Scientist: Let's begin with the two chains. The target is BrxF, a P-loop-containing protein of the BREX-3 system from Desulfotomaculaceae: MSGNPIYNIKKELAHIGYRRHQLLIICGVEHAKIIQDITRELAIPCINLSLKLSEELLEVPVVQRGRKVNQLVDKIVSESTGEILCFEHIELLFHPQLQQDPMRILENISRNKIIVVSWSGRYANGRLTYAEPEHPEYRVYNELEASVITID
The starting binder, a 71-residue minibinder, is: MSEQEELKRELREITESEEWEEENIENFLRFVDRIWDRGVREGKTVDAIAEDALALLDLMRYWIEGAREFR

In silico complex, binder last:
């Protein structure tokens, strides 16, 4: 076994505070269960961002939703207590109508708070991906500043 | 059955046919109740309230399906 994923996540969290972008992305097999376990053990607040944004954006005209998403995310982070915040679903950030780069949003909020993200895409060969190439929400991130832990 | 209950029943059937997890269905229907209460306060027709509920369904469907497709 390549090591205890909980131990590896704890180790990364201990060091991530030295980074400009304190962003930890967790993906892979059963990563949601691992995130649930670690956030309960460490009492890390965990938010379904996709769900919260679905409710908040409904009343916002489509052309304004991109700007509103940034404001809402900033507010959520500012109102969260503690040094670490986990987002268990971020997929709505990729919605083409928002015309936002989800990675830039996550990096910006991670400057002053440790942000842990449940990522439904894949990480391989230094490349983090979301969706498939034929989808409008497809994204490829190379040379990430964020830390990535893949659960096998 | 009230018009609100009938709308929620129809919306629940859609989410069940799309195999949403029960927690997501429950959250969605709770938001539909808020949409209903607000729509009544604003004097909206039932059809206009249903359109708002379907817009919420579309937003939630997007990320629920996205989470399934990319694992």
């Amino acid at each position: 076994m390549s090591g205890n994923p909980i131990y590896n996540i704890k180790k990364e969290l201990a060091h991530i505070g030295y980074r400009r972008h304190q962003l930890l992305i967790i993906c892979g097999v059963e990563h949601a269960k691992i995130i649930q376990d670690i956030t309960r053990e460490l009492a890390i607040p965990c938010i379904n961002l996709s769900l919260k944004l679905s409710e908040e954006l409904l009343e916002v005209p489509v052309v304004q939703r991109g700007r509103k998403v940034n404001q809402l995310v900033d507010k959520i982070v500012s109102e969260s207590t503690g040094e670490i915040l986990c987002f268990e679903h971020i997929e709505l950030l990729f919605h083409p109508q928002l015309q936002q780069d989800p990675m830039r949003i996550l990096e910006n909020i991670s400057r002053n708070k440790i942000i842990v993200v449940s990522w439904s895409g894949r990480y391989a060969n230094g490349r983090l991906t979301y969706a498939e190439p034929e989808h409008p929400e497809y994204r490829v991130y190379n040379e990430l500043e964020a830390s990535v832990i893949t659960i096998d | 059955m009230s018009e609100q209950e009938e709308l929620k029943r129809e919306l629940r059937e859609i989410t069940e046919s799309e195999e949403w997890e029960e927690e997501n269905i429950e959250n969605f229907l709770r938001f539909v109740d808020r949409i209903w209460d607000r729509g009544v306060r604003e004097g909206k027709t039932v059809d206009a309230i249903a359109e708002d509920a379907l817009a919420l369904l579309d937003l939630m469907r997007y990320w629920i399906e996205g989470a399934r497709e990319f694992r």

Scientist: Where does the binder sit?

Colleague: Its helices 2 and 3 lie on a target surface that mixes greasy and acidic residues. Helix 2 faces L51, E55, L58 and E59 on the target's helices. Helix 3 runs from S54 and L58 past E91, L92 and H95 to Y130, A131, H135 and E137. Everything we say about structure or binding here is computed; none of it has been measured.

Scientist: The start is our first working design. In helix 3, what does the mutation L56->R do?

Colleague: Predicted affinity is much lower, so L56 stays. That leucine rests on the target's S54 and L58. The model doesn't settle on a position for R56, so its contacts can't be read. A likely reason is that a charged side chain is a poor match for greasy L58.

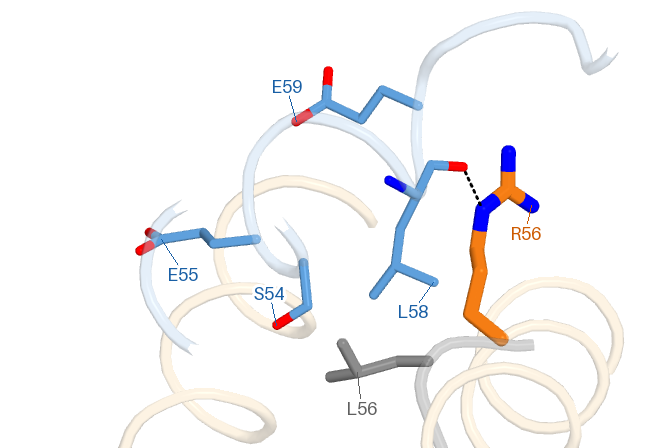
L56->R in close-up, with the old side chain gray, the new one orange and the target's S54, L58 and E59 among the residues in blue. These views use one predicted model apiece and draw its polar contacts as dashes; the description keeps to bonds found in a majority of the models.

Scientist: And F31->Y, in the middle of helix 2?

Colleague: This variant is much less likely to bind, by the model, and is dropped. F31 touches the target's L51 and E55, whereas Y31 keeps only E55. The added hydroxyl is polar, which perhaps suits the spot beside L51 less well.

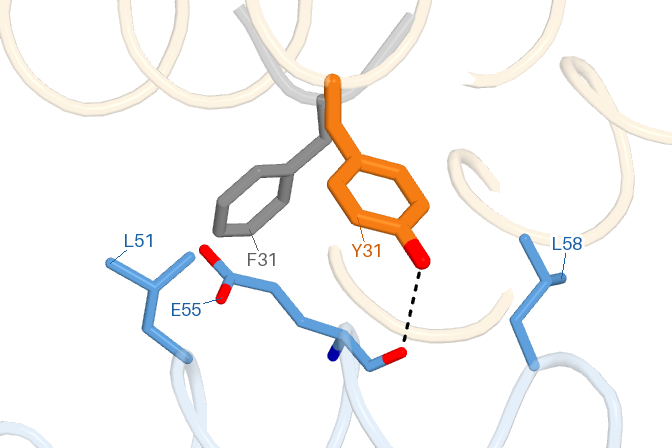
F31->Y beside the target's L51, E55 and L58.

Scientist: Next, a pair in helix 2: N27->R with R38->Q.

Colleague: Computed binding goes down sharply, and the working design doesn't change. N27 sits against the target's L51, while R38 forms a salt bridge with E59. Neither new side chain is placed reliably. Q38 has no charge to offer E59, which may contribute, but the pair can't be split into separate effects.

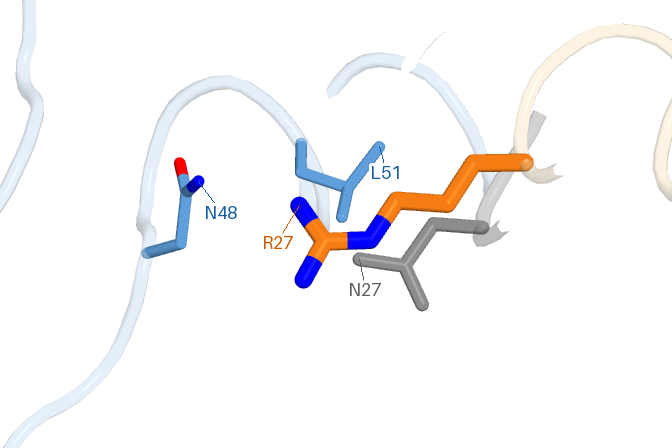
N27->R, one half of the pair, near the target's N48 and L51.

Scientist: What if N27->K is combined with F31->R?

Colleague: The pair is computed to be strongly unfavorable, and neither mutation is kept. Yet the contacts look respectable: K27 still reaches the target's L51, and R31 holds L51 and E55 while adding a salt bridge to E55. The one listed loss is F70's contact with E137, at the far end of helix 3. That hardly explains so large a drop.

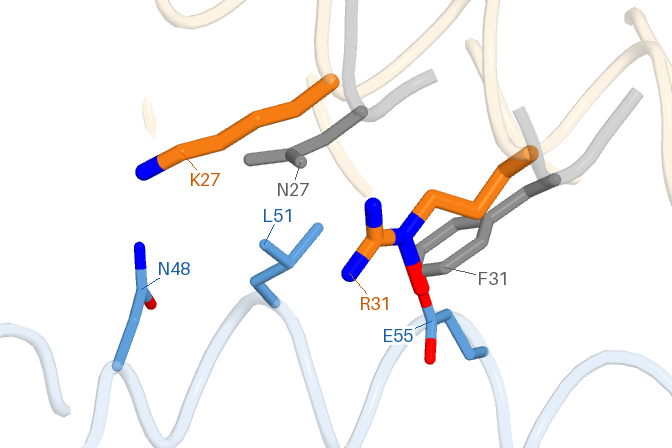
N27->K and F31->R near the target's N48, L51 and E55.

Scientist: In helix 3, how does W63->H fare?

Colleague: Far worse: predicted affinity falls a long way, and W63 remains. The tryptophan covers the target's S50, L51, H89, E91 and L92 and hydrogen-bonds to S54. H63 has no dependable placement. Histidine is smaller and more polar, so it probably can't cover the same area.

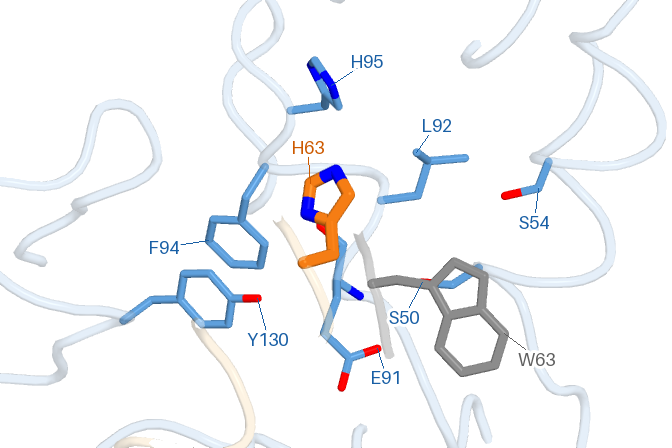
W63->H with the target's S50, S54, E91 and L92 among the residues drawn.

Scientist: Back to helix 2, with F31->H and R38->L together.

Colleague: This one is less likely to bind, by the model, a plain loss though not among the steepest. H31 keeps the target's E55 but gives up L51, and L38 loses hold of E59 altogether. New contacts from Y62 to E137 and from E69 to H135 don't make up for it. Leucine can't replace arginine's charge opposite E59, a plausible part of the cost, though the two mutations aren't separated. The working design stands.

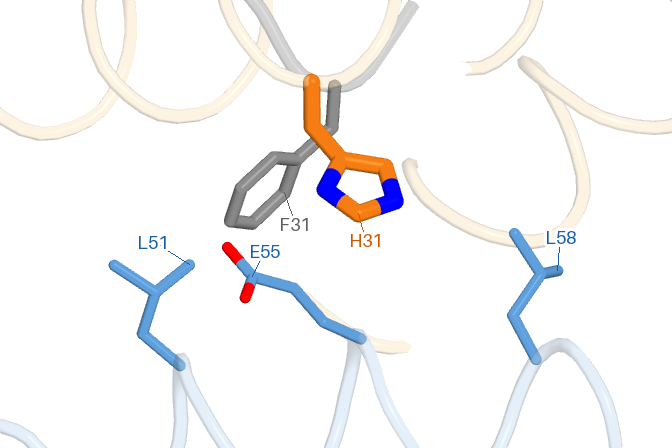
F31->H, from the paired variant, beside the target's L51, E55 and L58.

Scientist: Then a small change in helix 3, A67->G.

Colleague: Small in size, but computed binding goes down a great deal, and A67 is retained. Alanine rests on the target's E91; glycine, with no side chain, hardly meets it. Y62 also loses its contact with F94. Those losses point the right way but seem too modest to account for the whole drop.

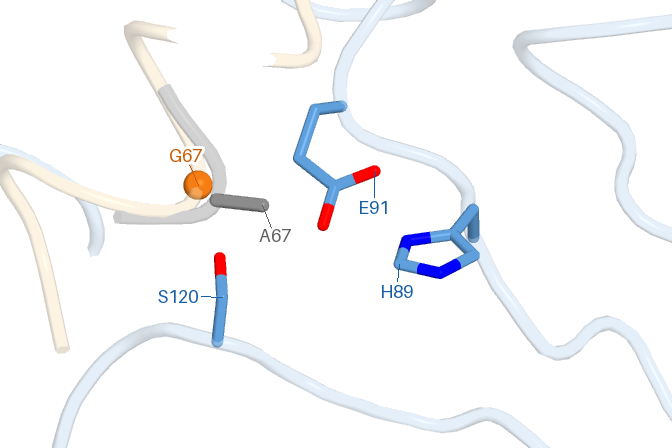
A67->G near the target's H89, E91 and S120.

Scientist: N27->R again, this time with A55->F at the start of helix 3's contact face?

Colleague: Predicted affinity is again much lower, and the pair is rejected. N27 loses its clear contact with the target's L51, and A55 had only a marginal one with L58. Neither replacement is positioned with confidence, so the contacts don't reveal which mutation does the harm.

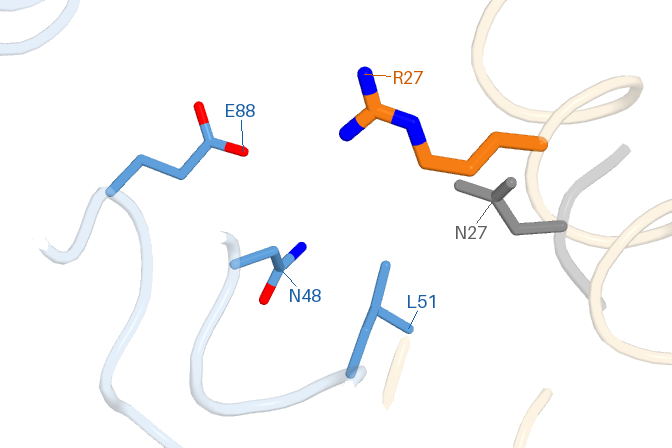
N27->R, from this second pairing, near the target's N48, L51 and E88.

Scientist: What about two aromatic positions on helix 3, W63->Y with F70->L?

Colleague: The pair is computed to be highly unfavorable, so both original residues stay. W63 has the broad contact already described, and F70 sits among the target's Y130, A131, H135 and E137. Neither Y63 nor L70 gets a trustworthy placement. Both are smaller than what they replace, so lost coverage is a reasonable guess, with no way to divide the blame.

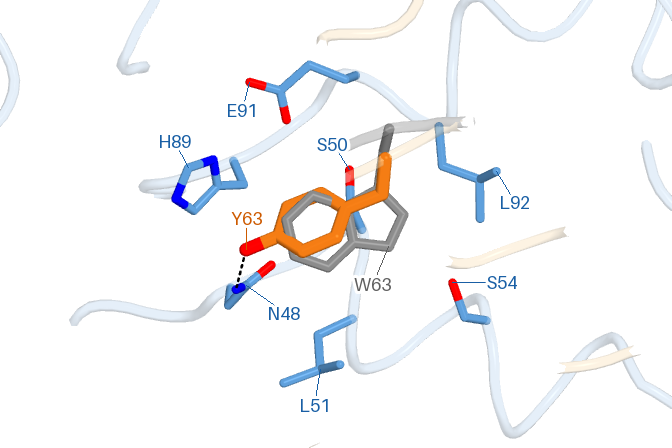
W63->Y beside the target's S50, L51, S54, E91 and L92, among others.

Scientist: Now Y62->H with G66->R, one turn apart on helix 3.

Colleague: Computed binding goes up, and both mutations enter the working design. Y62 touches the target's L92, F94, H95 and P96 and hydrogen-bonds to F94's backbone. H62 gives up F94 and P96, keeps L92 and H95, and gains contact and a hydrogen bond with E137. G66 has only marginal contacts, whereas R66 lies against E91 and forms a salt bridge with E137. Positive charge near two acidic residues is a sensible explanation, but the gain belongs to the pair.

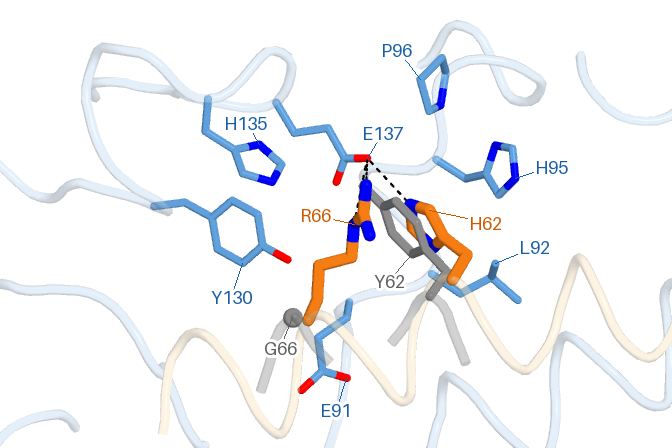
Y62->H and G66->R among the target's E91, L92, H95 and E137, with neighboring residues.

Scientist: On that new working design, L59->Y and R66->N?

Colleague: Predicted affinity is essentially unchanged, so the variant isn't adopted. L59 touches only the target's S54; Y59 spreads over S54, L57, L58, L92, H95 and Q97, with hydrogen bonds to R65 and Q97. N66 keeps E91 and swaps the salt bridge with E137 for hydrogen bonds to Y130 and E137. Elsewhere, I35 loses L58 and W63 loses L92. Gains and losses may offset each other.

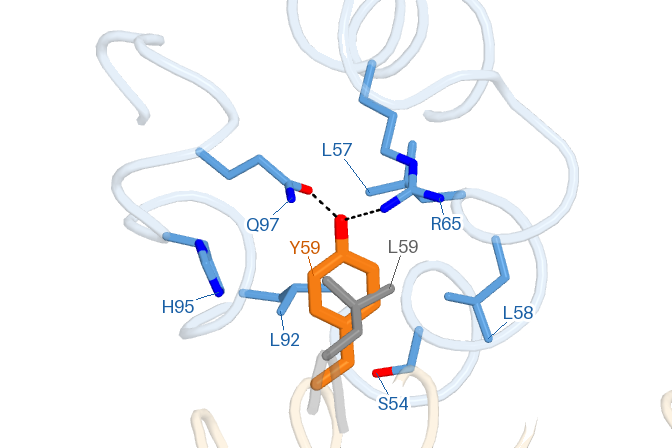
L59->Y with the target's S54, L58, R65, L92 and Q97 among the residues drawn.

Scientist: Position 56 once more, now L56->I.

Colleague: It is computed to be favorable, and I56 joins the working design. Both the old and new side chains rest on the target's L58. Around them, R34 gains contact with L58 as I35 loses it. Isoleucine is as greasy as leucine but shaped differently, so a slightly better fit is possible; the contacts alone don't prove it.

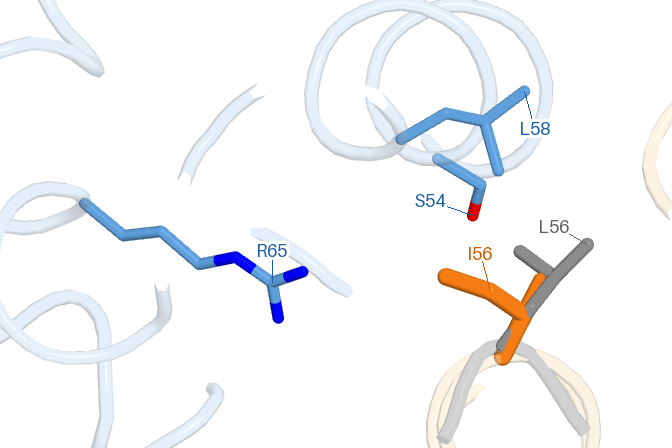
L56->I beside the target's S54, L58 and R65.

Scientist: And a longer side chain at 67, A67->Q?

Colleague: No real difference in predicted binding, so A67 stays. In the current working design, alanine only grazes the target's H89 and E91. Q67 makes full contact with both and hydrogen-bonds to both, yet the prediction doesn't move. More contacts don't guarantee a better score from the model.

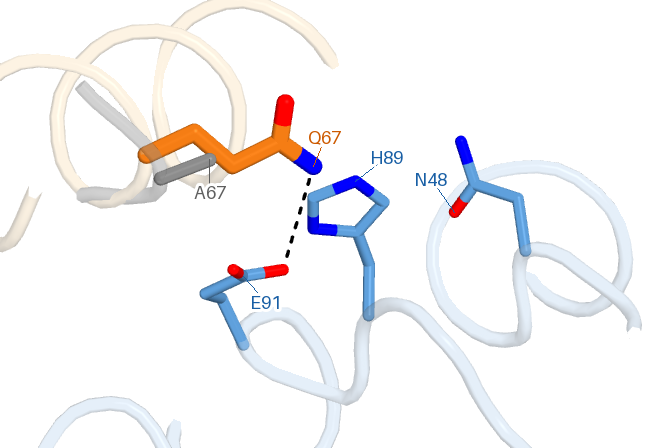
A67->Q near the target's N48, H89 and E91.

Scientist: Two arginines of helix 2 next: R34->N with R38->S.

Colleague: Much less likely to bind, by the model, and both arginines are kept. R34 bridges the target's E55 and E59 and touches L58; N34 manages only a hydrogen bond to E55. R38 pairs with E59 and hydrogen-bonds to L58's backbone, while S38 reaches nothing lasting. R30's salt bridge with E55 disappears too. Removing positive charge from an acidic patch probably hurts, though the pair hides each arginine's share.

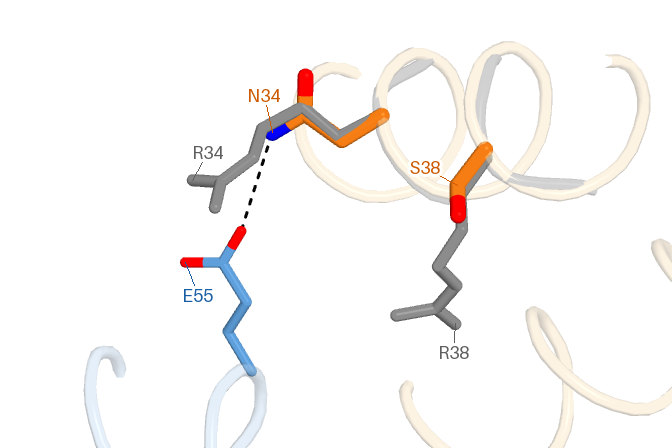
R34->N and R38->S near the target's E55, with the old binder laid onto the new pose.

Scientist: Toward the end of helix 3, E69->M?

Colleague: Computed binding holds level, and the mutation isn't carried forward. E69 and M69 both meet the target's H135 only in passing, so there is little here to gain or lose. R66 picks up extra contact with E137, with no visible benefit.

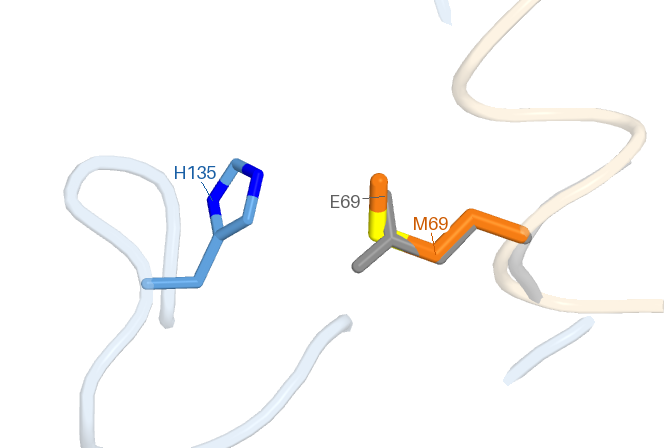
E69->M beside the target's H135.

Scientist: Does H62->T change anything?

Colleague: Hardly: the prediction stays about where it was, and H62 remains. It touches the target's H95 and E137 and hydrogen-bonds to E137; T62 keeps only H95. R66 also loses its salt bridge with E137, although it gains contact with A131. So the links to E137 don't look decisive to the model.

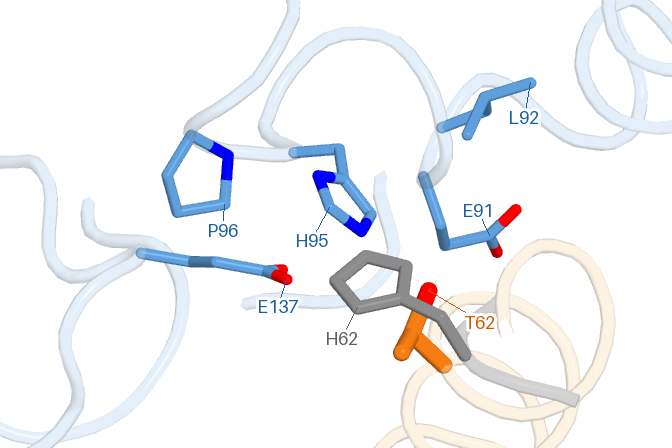
H62->T with the target's E91, L92, H95, P96 and E137.

Scientist: In helix 2, R30->V alongside F31->L.

Colleague: Predicted affinity drops steeply, and the pair is left out. R30 loses its salt bridge with the target's E55, since valine carries no charge. F31 touches L51, E55 and L58 in the working design; L31 keeps just E55. R34 also lets go of E59 and L58. Lost charge and lost aromatic bulk are both plausible causes, and they can't be told apart.

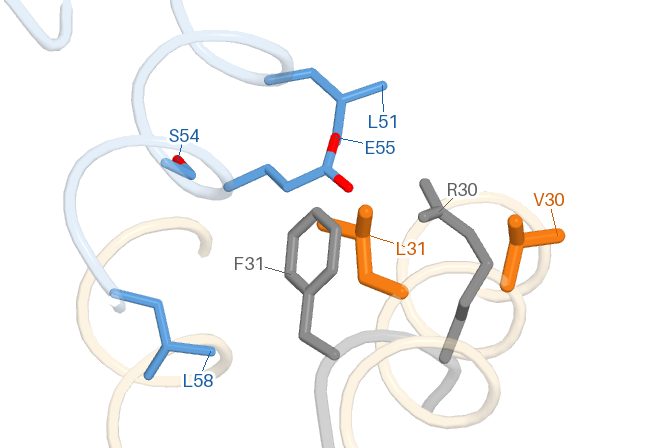
R30->V and F31->L near the target's L51, S54, E55 and L58.

Scientist: What of I56->V, a trim of the isoleucine?

Colleague: Neither better nor worse to any meaningful degree, so I56 stays. Valine still rests on the target's L58. Both side chains are greasy and branched, and the model seems content with either.

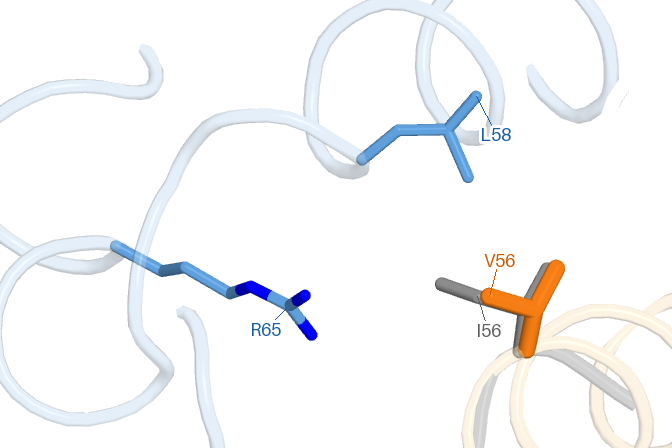
I56->V beside the target's L58 and R65.

Scientist: And F31->L paired with M60->I, across helices 2 and 3?

Colleague: The pair is computed to be very unfavorable, and the working design is unchanged. L31 again keeps the target's E55 but not L51 or L58. I60 gains a firmer contact with L51 than M60 has, and that doesn't rescue it. The salt bridges from R30 to E55 and from R34 to E59 vanish as well. Leucine's smaller, non-aromatic side chain may be the problem, but M60->I could share the blame.

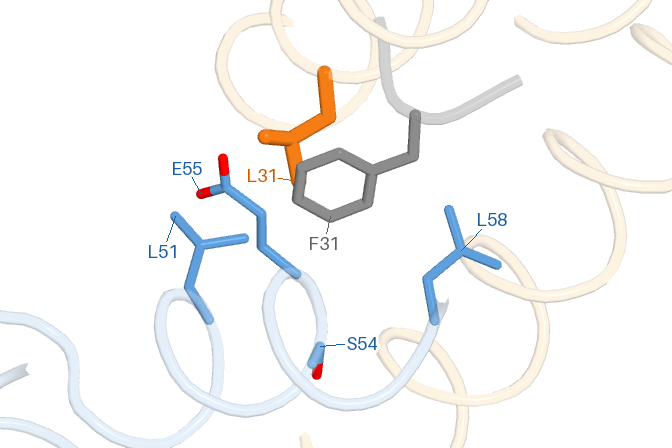
F31->L, from this pair, with the target's L51, S54, E55 and L58.

Scientist: So which design comes out best overall?

Colleague: The working design as it now stands: the start plus Y62->H, G66->R and L56->I. Its predicted affinity is far higher than the start's, and its interface is modelled with confidence. The sequence is: MSEQEELKRELREITESEEWEEENIENFLRFVDRIWDRGVREGKTVDAIAEDALAILDLMRHWIERAREFR

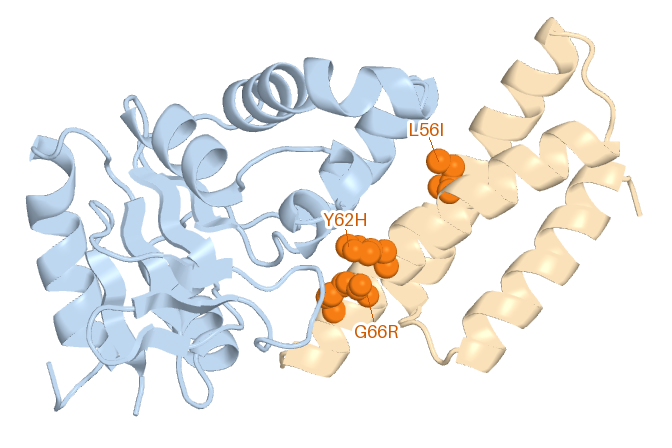
The whole final complex, with the target pale blue, the binder pale orange and the side chains that differ from the start as orange spheres.

Scientist: What, then, does this target want from a binder?

Colleague: On helix 2, the predictions favor phenylalanine at 31, against the target's L51, E55 and L58. Tyrosine alone is costly there, and arginine, histidine and leucine all fail in pairs. Arginines at 30, 34 and 38 suit acidic E55 and E59; every variant that removes one does worse, but always alongside another mutation. N27 is best left alone, with the same caveat.

Scientist: And on helix 3?

Colleague: Position 56 wants a greasy, uncharged side chain over L58: isoleucine or valine, with leucine somewhat behind and arginine to be avoided. Position 63 wants tryptophan's broad surface across S50, L51, E91 and L92; histidine is a poor substitute. F70 looks worth keeping near Y130, A131 and H135, though it is tested only together with W63->Y. At 67, alanine or glutamine serves, but glycine is to be avoided.

Scientist: Where is there freedom?

Colleague: At 62, histidine and threonine are predicted to do equally well. Arginine at 66 arrives with a gain shared with H62, and asparagine there, paired with L59->Y, holds level. Position 69 tolerates methionine. The broad lesson is to protect the greasy contacts and helix 2's positive charges first, and not to assume that an added hydrogen bond or salt bridge will improve predicted binding.